# Interface edits in a minibinder against a beta-lactamase hydrolase-family protein

This site on a beta-lactamase hydrolase-family protein from Pseudomonadota poses a problem of mixed chemistry. Its surface, largely loops, sets nonpolar side chains among amides, hydroxyls and charges of both signs. A binder has to cover the former while compensating any polar groups it removes from water.

Target sequence: MKYSIILMALMTILFTPLTQASGRVPFGHQVIEVQNYSRATEQIAISGMISDGGTQALAATGFKTVIDLRTKNEGTAEEKALVDRAGMMYFNIPTTVAGITREQVAEFTKIIESAPKPVLIHCGSGNRASAMWASYRITQGVEPEAAIEEARKMGLRPPLEEKLREIMLN

Starting binder, 77 residues: SLTEEEKARRVKEAAEAIVRRSFKGGEQEEMLRLVAEIARNAEDSKDLFQDLIDLFADNGVSGKEQQALLRTFLDLQ

Predicted structure:
Amino acid sequence: MKYSIILMALMTILFTPLTQASGRVPFGHQVIEVQNYSRATEQIAISGMISDGGTQALAATGFKTVIDLRTKNEGTAEEKALVDRAGMMYFNIPTTVAGITREQVAEFTKIIESAPKPVLIHCGSGNRASAMWASYRITQGVEPEAAIEEARKMGLRPPLEEKLREIMLN
Amino acid sequence: SLTEEEKARRVKEAAEAIVRRSFKGGEQEEMLRLVAEIARNAEDSKDLFQDLIDLFADNGVSGKEQQALLRTFLDLQ
Repeated sequence: MKYSIILMALMTILFTPLTQASGRVPFGHQVIEVQNYSRATEQIAISGMISDGGTQALAATGFKTVIDLRTKNEGTAEEKALVDRAGMMYFNIPTTVAGITREQVAEFTKIIESAPKPVLIHCGSGNRASAMWASYRITQGVEPEAAIEEARKMGLRPPLEEKLREIMLN
Repeated sequence: SLTEEEKARRVKEAAEAIVRRSFKGGEQEEMLRLVAEIARNAEDSKDLFQDLIDLFADNGVSGKEQQALLRTFLDLQ
């Protein structure tokens, strides 16, 4: 009776910390001014658009690099100026929901593997950023269905997922 | 507080206003049709918001107007 109670308490303590730790990472603070924020790794986050004041908040949180996947008409020049002023690096790979090409993934790979971390990869809604991340993960040898499922949780939408499958899995 | 149906309706209305500011003539009519189609197919207000932002990004709607839709969506949460 006495040792059963002690054993249950020890088992509860051992499992409780592991369960709670799965929800957050060291730089994975809630960034209020970034839409649809998801942590891809300890050093890489995915999101939709950065709202007003968001570039300063990212810098204050410790981000070093912004990779903007939006097109020029979405305000890339204005964002570059804000990111530069905040002391972060800025890269732009324009993408659309027509699909993320292998050439765009190759450009992304070159940038992400050399850029100062932590990195935010973002677009308008998080859809294109999730697709780029899944495509990169597949080129790094991750099982395609696992990479796609991970990206769905971060905001990959069905139409762009179908384009991703056509481009990356054929 | 608001239902998901009421949130979706207000997001749709804000998107329609953005389309009327951003497009004229036949392009406006086509964009309004696409907004209506997306709104009919969305499962909730978050999916609606995402799909409308993607429509806007693909069709050259400014970042400023995309931010306006974001503010509407966030105000409804």

All structures and binding outcomes described here are computed, not measured. Each step applies a pair of edits to the best design so far, initially the starting binder.

## V61P and Q67A

The interaction made by the V61P/Q67A variant is predicted to be far weaker than that of the starting binder. Binder Gln67, in helix 4, lies against target Met49 and Ser51 and hydrogen-bonds to the target backbone at Ile50, which an alanine side chain cannot do. Proline may also distort the binder loop where Val61 grazes target Asn73. The variant has no reliable bound structure, so both explanations are inferences.

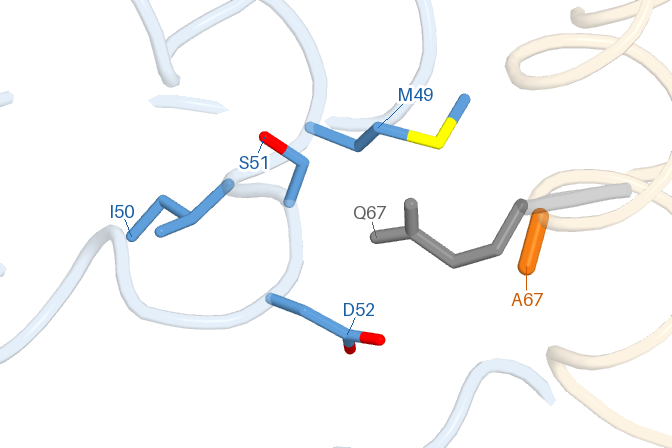
Q67A overlaid on the earlier pose, with the old side chain gray, the new one orange, and target Met49, Ile50, Ser51 and Asp52 blue. The close-ups each come from a single predicted structure, whose polar contacts are dashed; a bond that most other predictions lack is treated as absent in the text.

## D54L and Q66V

After D54L and Q66V, the binder is expected to hold the target far more loosely. Binder Asp54, in helix 3, hydrogen-bonds to target Ser125 and Asn127, while binder Gln66, in helix 4, bonds to target Glu74. The variant cannot be placed with confidence, but its nonpolar replacements would plausibly leave those partners unsatisfied.

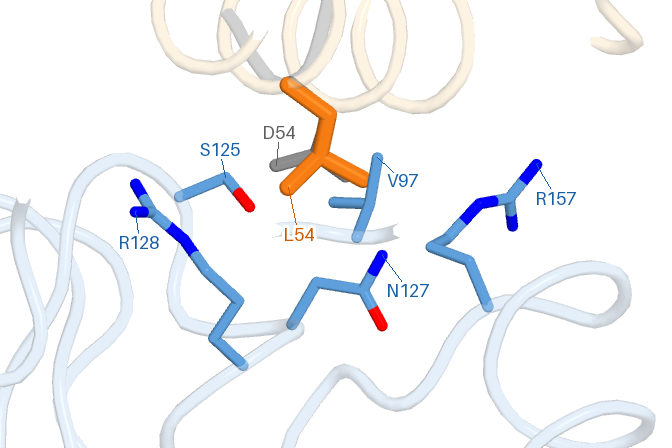
D54L overlaid on the earlier pose, near target Val97, Ser125, Asn127 and Arg157.

## I53V and G63Y

I53V and G63Y render the binder far less sticky toward the target in the prediction. Binder Ile53, in helix 3, covers target Met49, Gly124 and Ser125, and binder Gly63, in helix 4, makes a backbone-to-backbone hydrogen bond with target Asn73. Valine may underfill the first site and tyrosine may crowd the second, although the new geometry is uncertain.

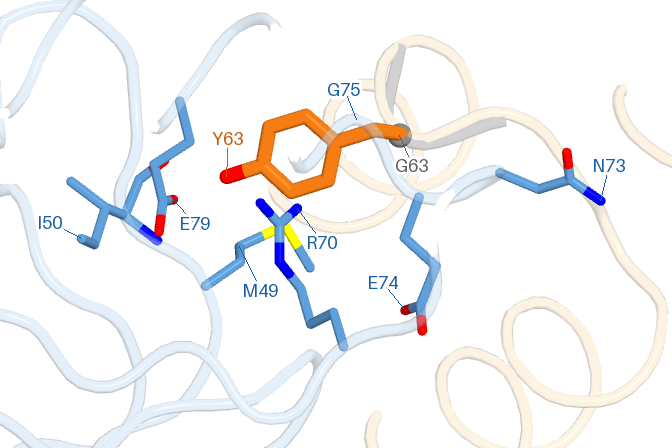
G63Y overlaid on the earlier pose, near target Asn73, Glu74 and Gly75.

## A57Y and Q66L

The model suggests that A57Y and Q66L leave affinity far lower than before. Binder Ala57, in helix 3, only brushes target Glu74 and Arg128, and a ring may not fit there. Leucine at binder position 66 cannot donate a side-chain hydrogen bond to target Glu74. No dependable complex emerges to test either explanation.

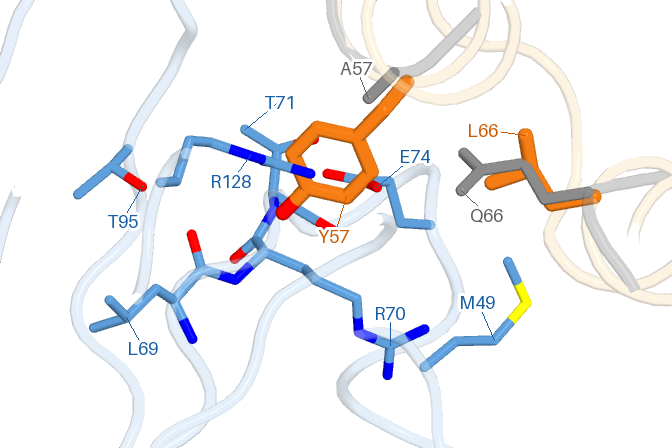
A57Y and Q66L overlaid on the earlier pose, near target Met49, Glu74 and Arg128.

## Q66A and Q67L

The Q66A/Q67L interaction loses much of its predicted strength. Both binder glutamines rest on target Met49 while bonding to polar groups beside it. The variant's placement is unresolved, but the loss suggests that this patch needs amides as well as nonpolar cover.

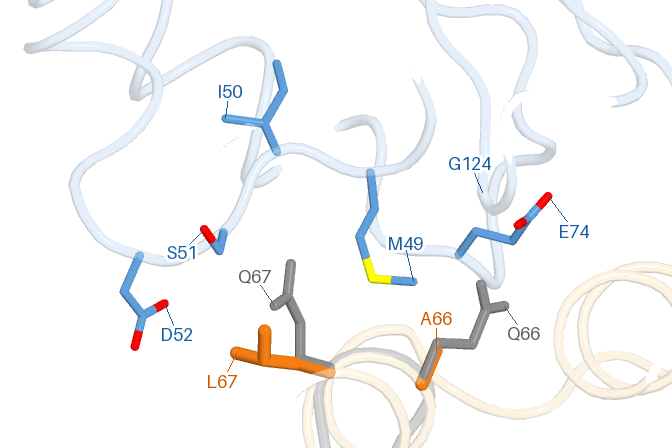
Q66A and Q67L overlaid on the earlier pose, near target Met49, Ile50, Ser51 and Glu74.

## D54W and L70F

After D54W and L70F, the modelled hold on the target is far looser. Tryptophan replaces the small hydrogen-bonding carboxylate of binder Asp54. Phenylalanine enlarges binder Leu70, which sits in helix 4 against target Gln35, Met49 and Ser51. Either could cause crowding, though no trustworthy structure shows it.

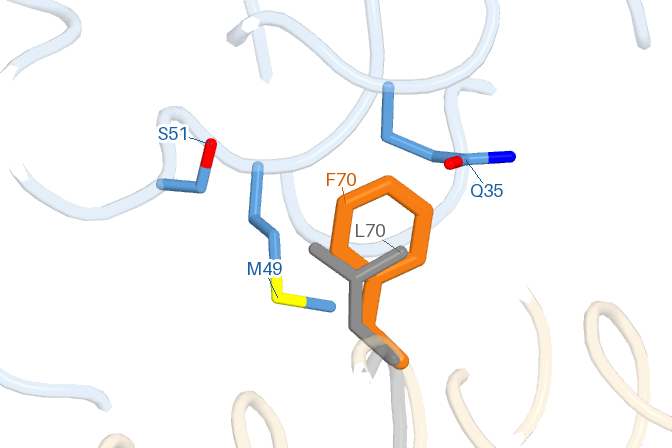
L70F overlaid on the earlier pose, near target Gln35, Met49 and Ser51.

## K46L and L70A

K46L and L70A are predicted to make the binder far less sticky. Binder Lys46, in helix 3, only skims target Asn36, whereas alanine at position 70 would give up most of the leucine's packing. Lost packing is a plausible cause, but the edits are not separated and the binding mode is uncertain.

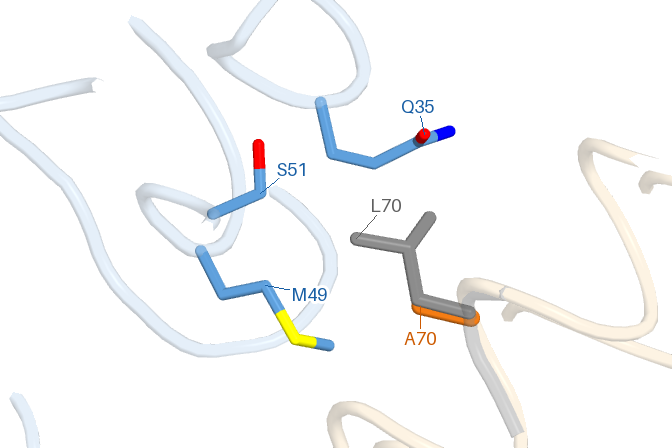
L70A overlaid on the earlier pose, near target Gln35, Met49 and Ser51.

## I38A and F73Y

The model puts affinity far lower after I38A and F73Y. Binder Ile38, in helix 2, has no persistent target contact, and binder Phe73, in helix 4, just reaches target Gln35. The variant docks unreliably, and these contacts do not explain why. Shortening Ile38 might disturb the binder's own fold.

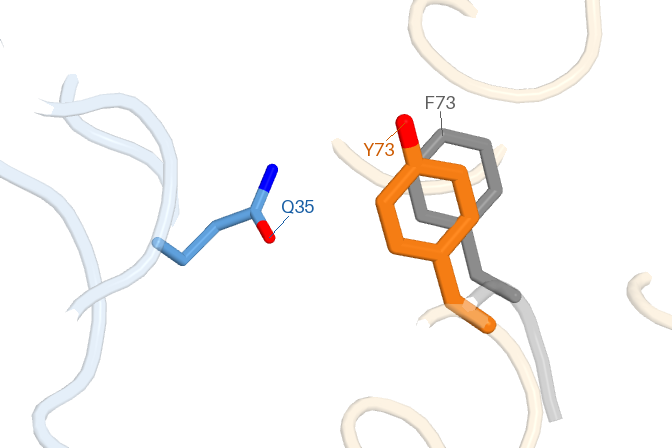
F73Y beside target Gln35.

## D47K and F49M

The computed interaction weakens sharply with D47K and F49M. In helix 3, binder Asp47 forms a salt bridge with target Arg157, and binder Phe49 leans on target Gln35. Lysine would bring like charges together, and methionine removes a flat packing surface, though no convincing complex confirms either effect. The starting binder remains the best design so far.

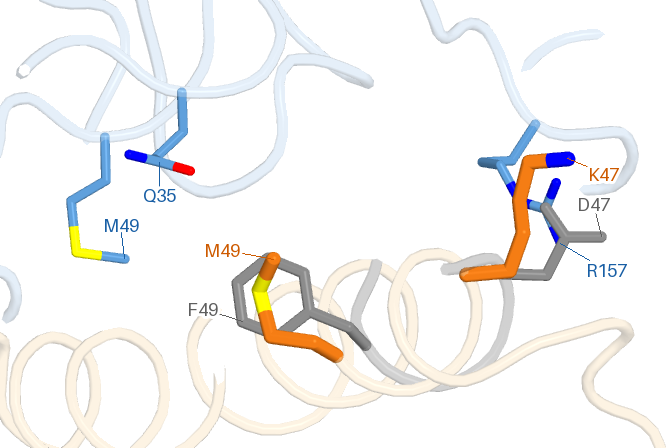
D47K and F49M with target Gln35, Met49 and Arg157.

## D51W and L74Q

After D51W and L74Q, the binder is predicted to hold the target far more tightly, and both edits are carried forward. In helix 3, binder Asp51 gives way to a tryptophan that only grazes target Arg157, and its salt bridge to that arginine passes to binder Asp54. In helix 4, binder Gln74 keeps the leucine's faint contact with target Gln35 and also brushes target Ser51.

Meanwhile, binder Asp47 stops packing against target Arg157, and binder Gln50 loses its bond to the target backbone at Gly155. This reshuffling does not readily explain so large a gain.

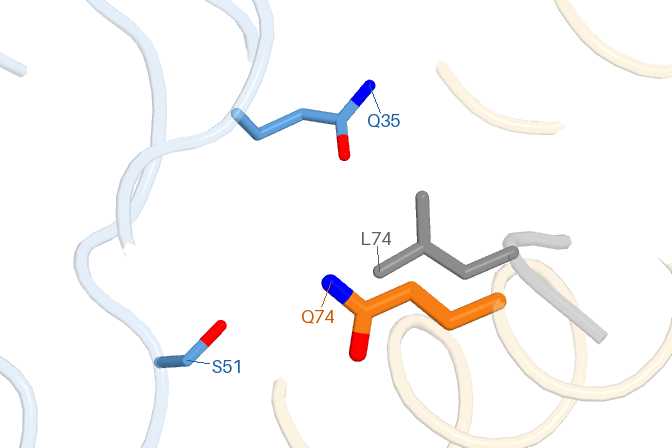
L74Q with target Gln35 and Ser51.

## I53F and Q67R

I53F and Q67R render the modelled binder far less sticky than the best design so far. Before the edits, binder Gln67 bonds to the target backbone at Ile50 and Asp52. Arginine may be too long for that arrangement despite the nearby acid, and phenylalanine at binder position 53 may be too bulky beside target Met49. The variant has no well-defined placement.

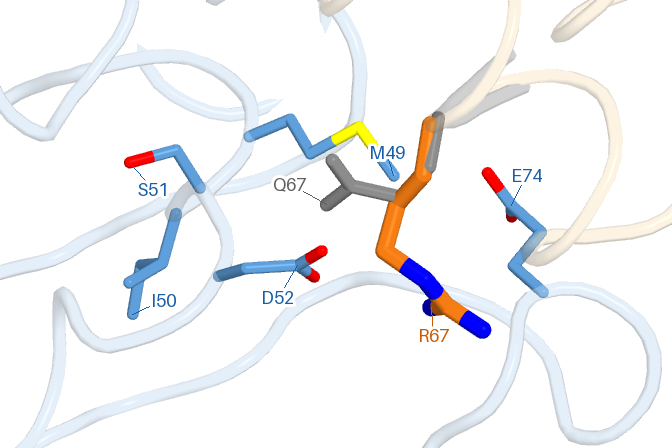
Q67R with target Met49, Ile50, Ser51, Asp52 and Glu74.

## F49L and F73I

The model suggests that F49L and F73I leave affinity far lower. Both binder rings reach target Gln35, Phe73 only lightly, and neither replacement keeps a stable target contact. Binder Trp51 gains packing against target Pro159, but binder Asp54 loses its salt bridge, and binder Gln50 and Gln67 lose packing against target Ser125 and Ser51, respectively. One or both rings may help seat the helices.

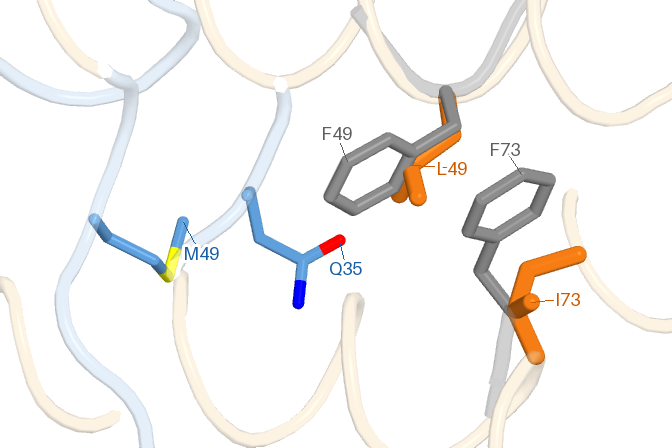
F49L and F73I with target Gln35 and Met49.

## Q50N and D75A

The Q50N/D75A interaction gains predicted strength over the best design so far, and both edits are kept. In helix 3, binder Asn50 still lies against target Ser125, but it hydrogen-bonds to target Asn36 where glutamine bonds to target Arg157. Binder position 75, in helix 4, has no lasting target contact before or after. The shorter amide may fit better, although removing a negative charge could also contribute.

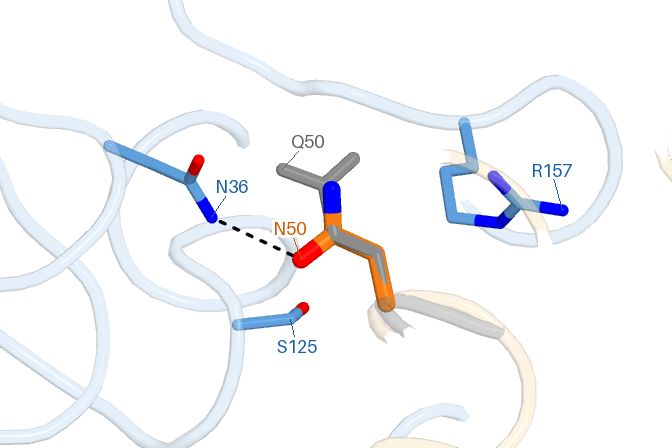
Q50N with target Asn36, Ser125 and Arg157.

## E65D and F73Y

After E65D and F73Y, the binder is expected to hold on more tightly, and both edits are carried forward. Neither acid at binder position 65, in helix 4, steadily contacts the target, and binder Tyr73 grazes target Gln35 as phenylalanine does. Binder Trp51 gains packing against target Pro159, so the benefit may be indirect. The earlier loss with F73Y may therefore reflect I38A or the different background.

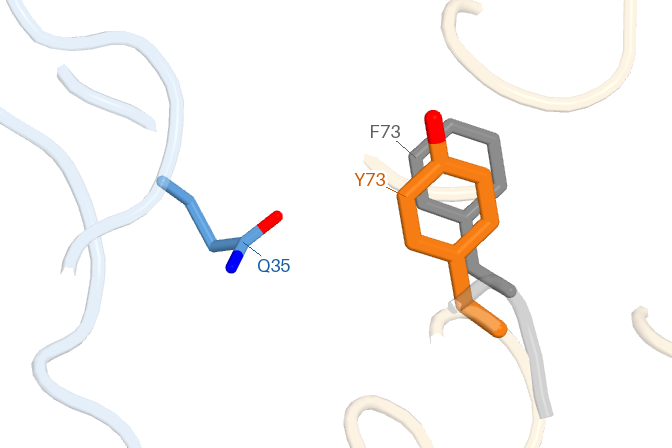
F73Y beside target Gln35.

## N50F and I53L

N50F and I53L make the binder less sticky in the prediction. Binder Phe50 lies against target Gln35, Asn36 and Ser125, but lacks the asparagine's hydrogen bond to target Asn36 and its backbone hydrogen bond with target Arg157. Binder Leu53 stays on target Met49 while trading Gly124 for Ser125, and binder Gln67 regains packing against target Ser51. The added packing apparently does not repay the lost polar contacts.

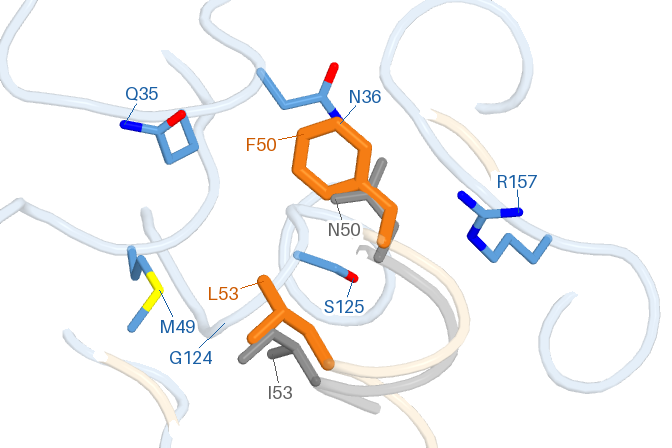
N50F and I53L with target Gln35, Asn36, Met49, Gly124, Ser125 and Arg157.

## W51D and D58E

The model suggests that W51D and D58E leave affinity about where it was, and neither is kept. Binder Asp51 recovers its salt bridge with target Arg157, while binder Asp54 loses its own and the tryptophan's packing against target Arg157 and Pro159 disappears. Binder Glu58, in helix 3, rests on target Val97 as aspartate does. Tryptophan thus seems dispensable here, unless D58E offsets its loss.

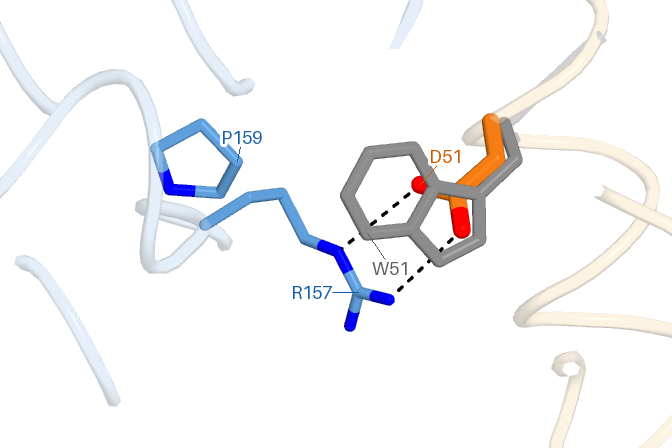
W51D with target Arg157 and Pro159.

## Combined edits: Q50N, D51W, E65D, F73Y, L74Q and D75A

The highest-ranked design carries these six edits and is predicted to bind far better than the starting binder. Its confidently modelled interface also includes a salt bridge from binder Arg71 to target Asp52.

Final sequence: SLTEEEKARRVKEAAEAIVRRSFKGGEQEEMLRLVAEIARNAEDSKDLFNWLIDLFADNGVSGKDQQALLRTYQALQ

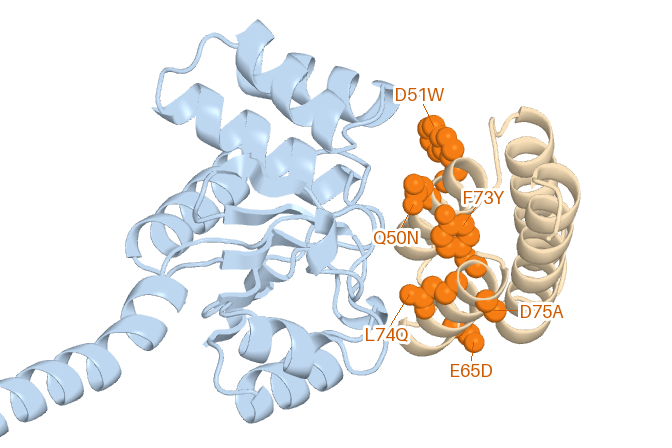
The final complex, with the target pale blue, the binder pale orange, and side chains that differ from the start as orange spheres.

## What this target wants from a binder

The predictions favor medium-sized nonpolar side chains surrounded by well-placed polar groups on binder helices 3 and 4. Binder Ile53 and Leu70 cover target Met49, helped by binder Gln66 and Gln67, whose amides bond to target Glu74 and the Ile50 backbone. A small acid at binder position 54 engages target Ser125, Asn127 and Arg157, and a short amide at 50 reaches target Asn36. Glycine at binder position 63 lets the backbone approach target Asn73.

Aromatic rings are favored at binder positions 49 and 73, near target Gln35, while positions 51 and 58 appear more tolerant. The predictions disfavor variants that replace hydrogen-bonding groups at 50, 54, 66 or 67 with nonpolar ones, resize 53, 63 or 70, or put a positive charge at 47 beside target Arg157. Because every edit comes paired with another, these single-position preferences remain inferences.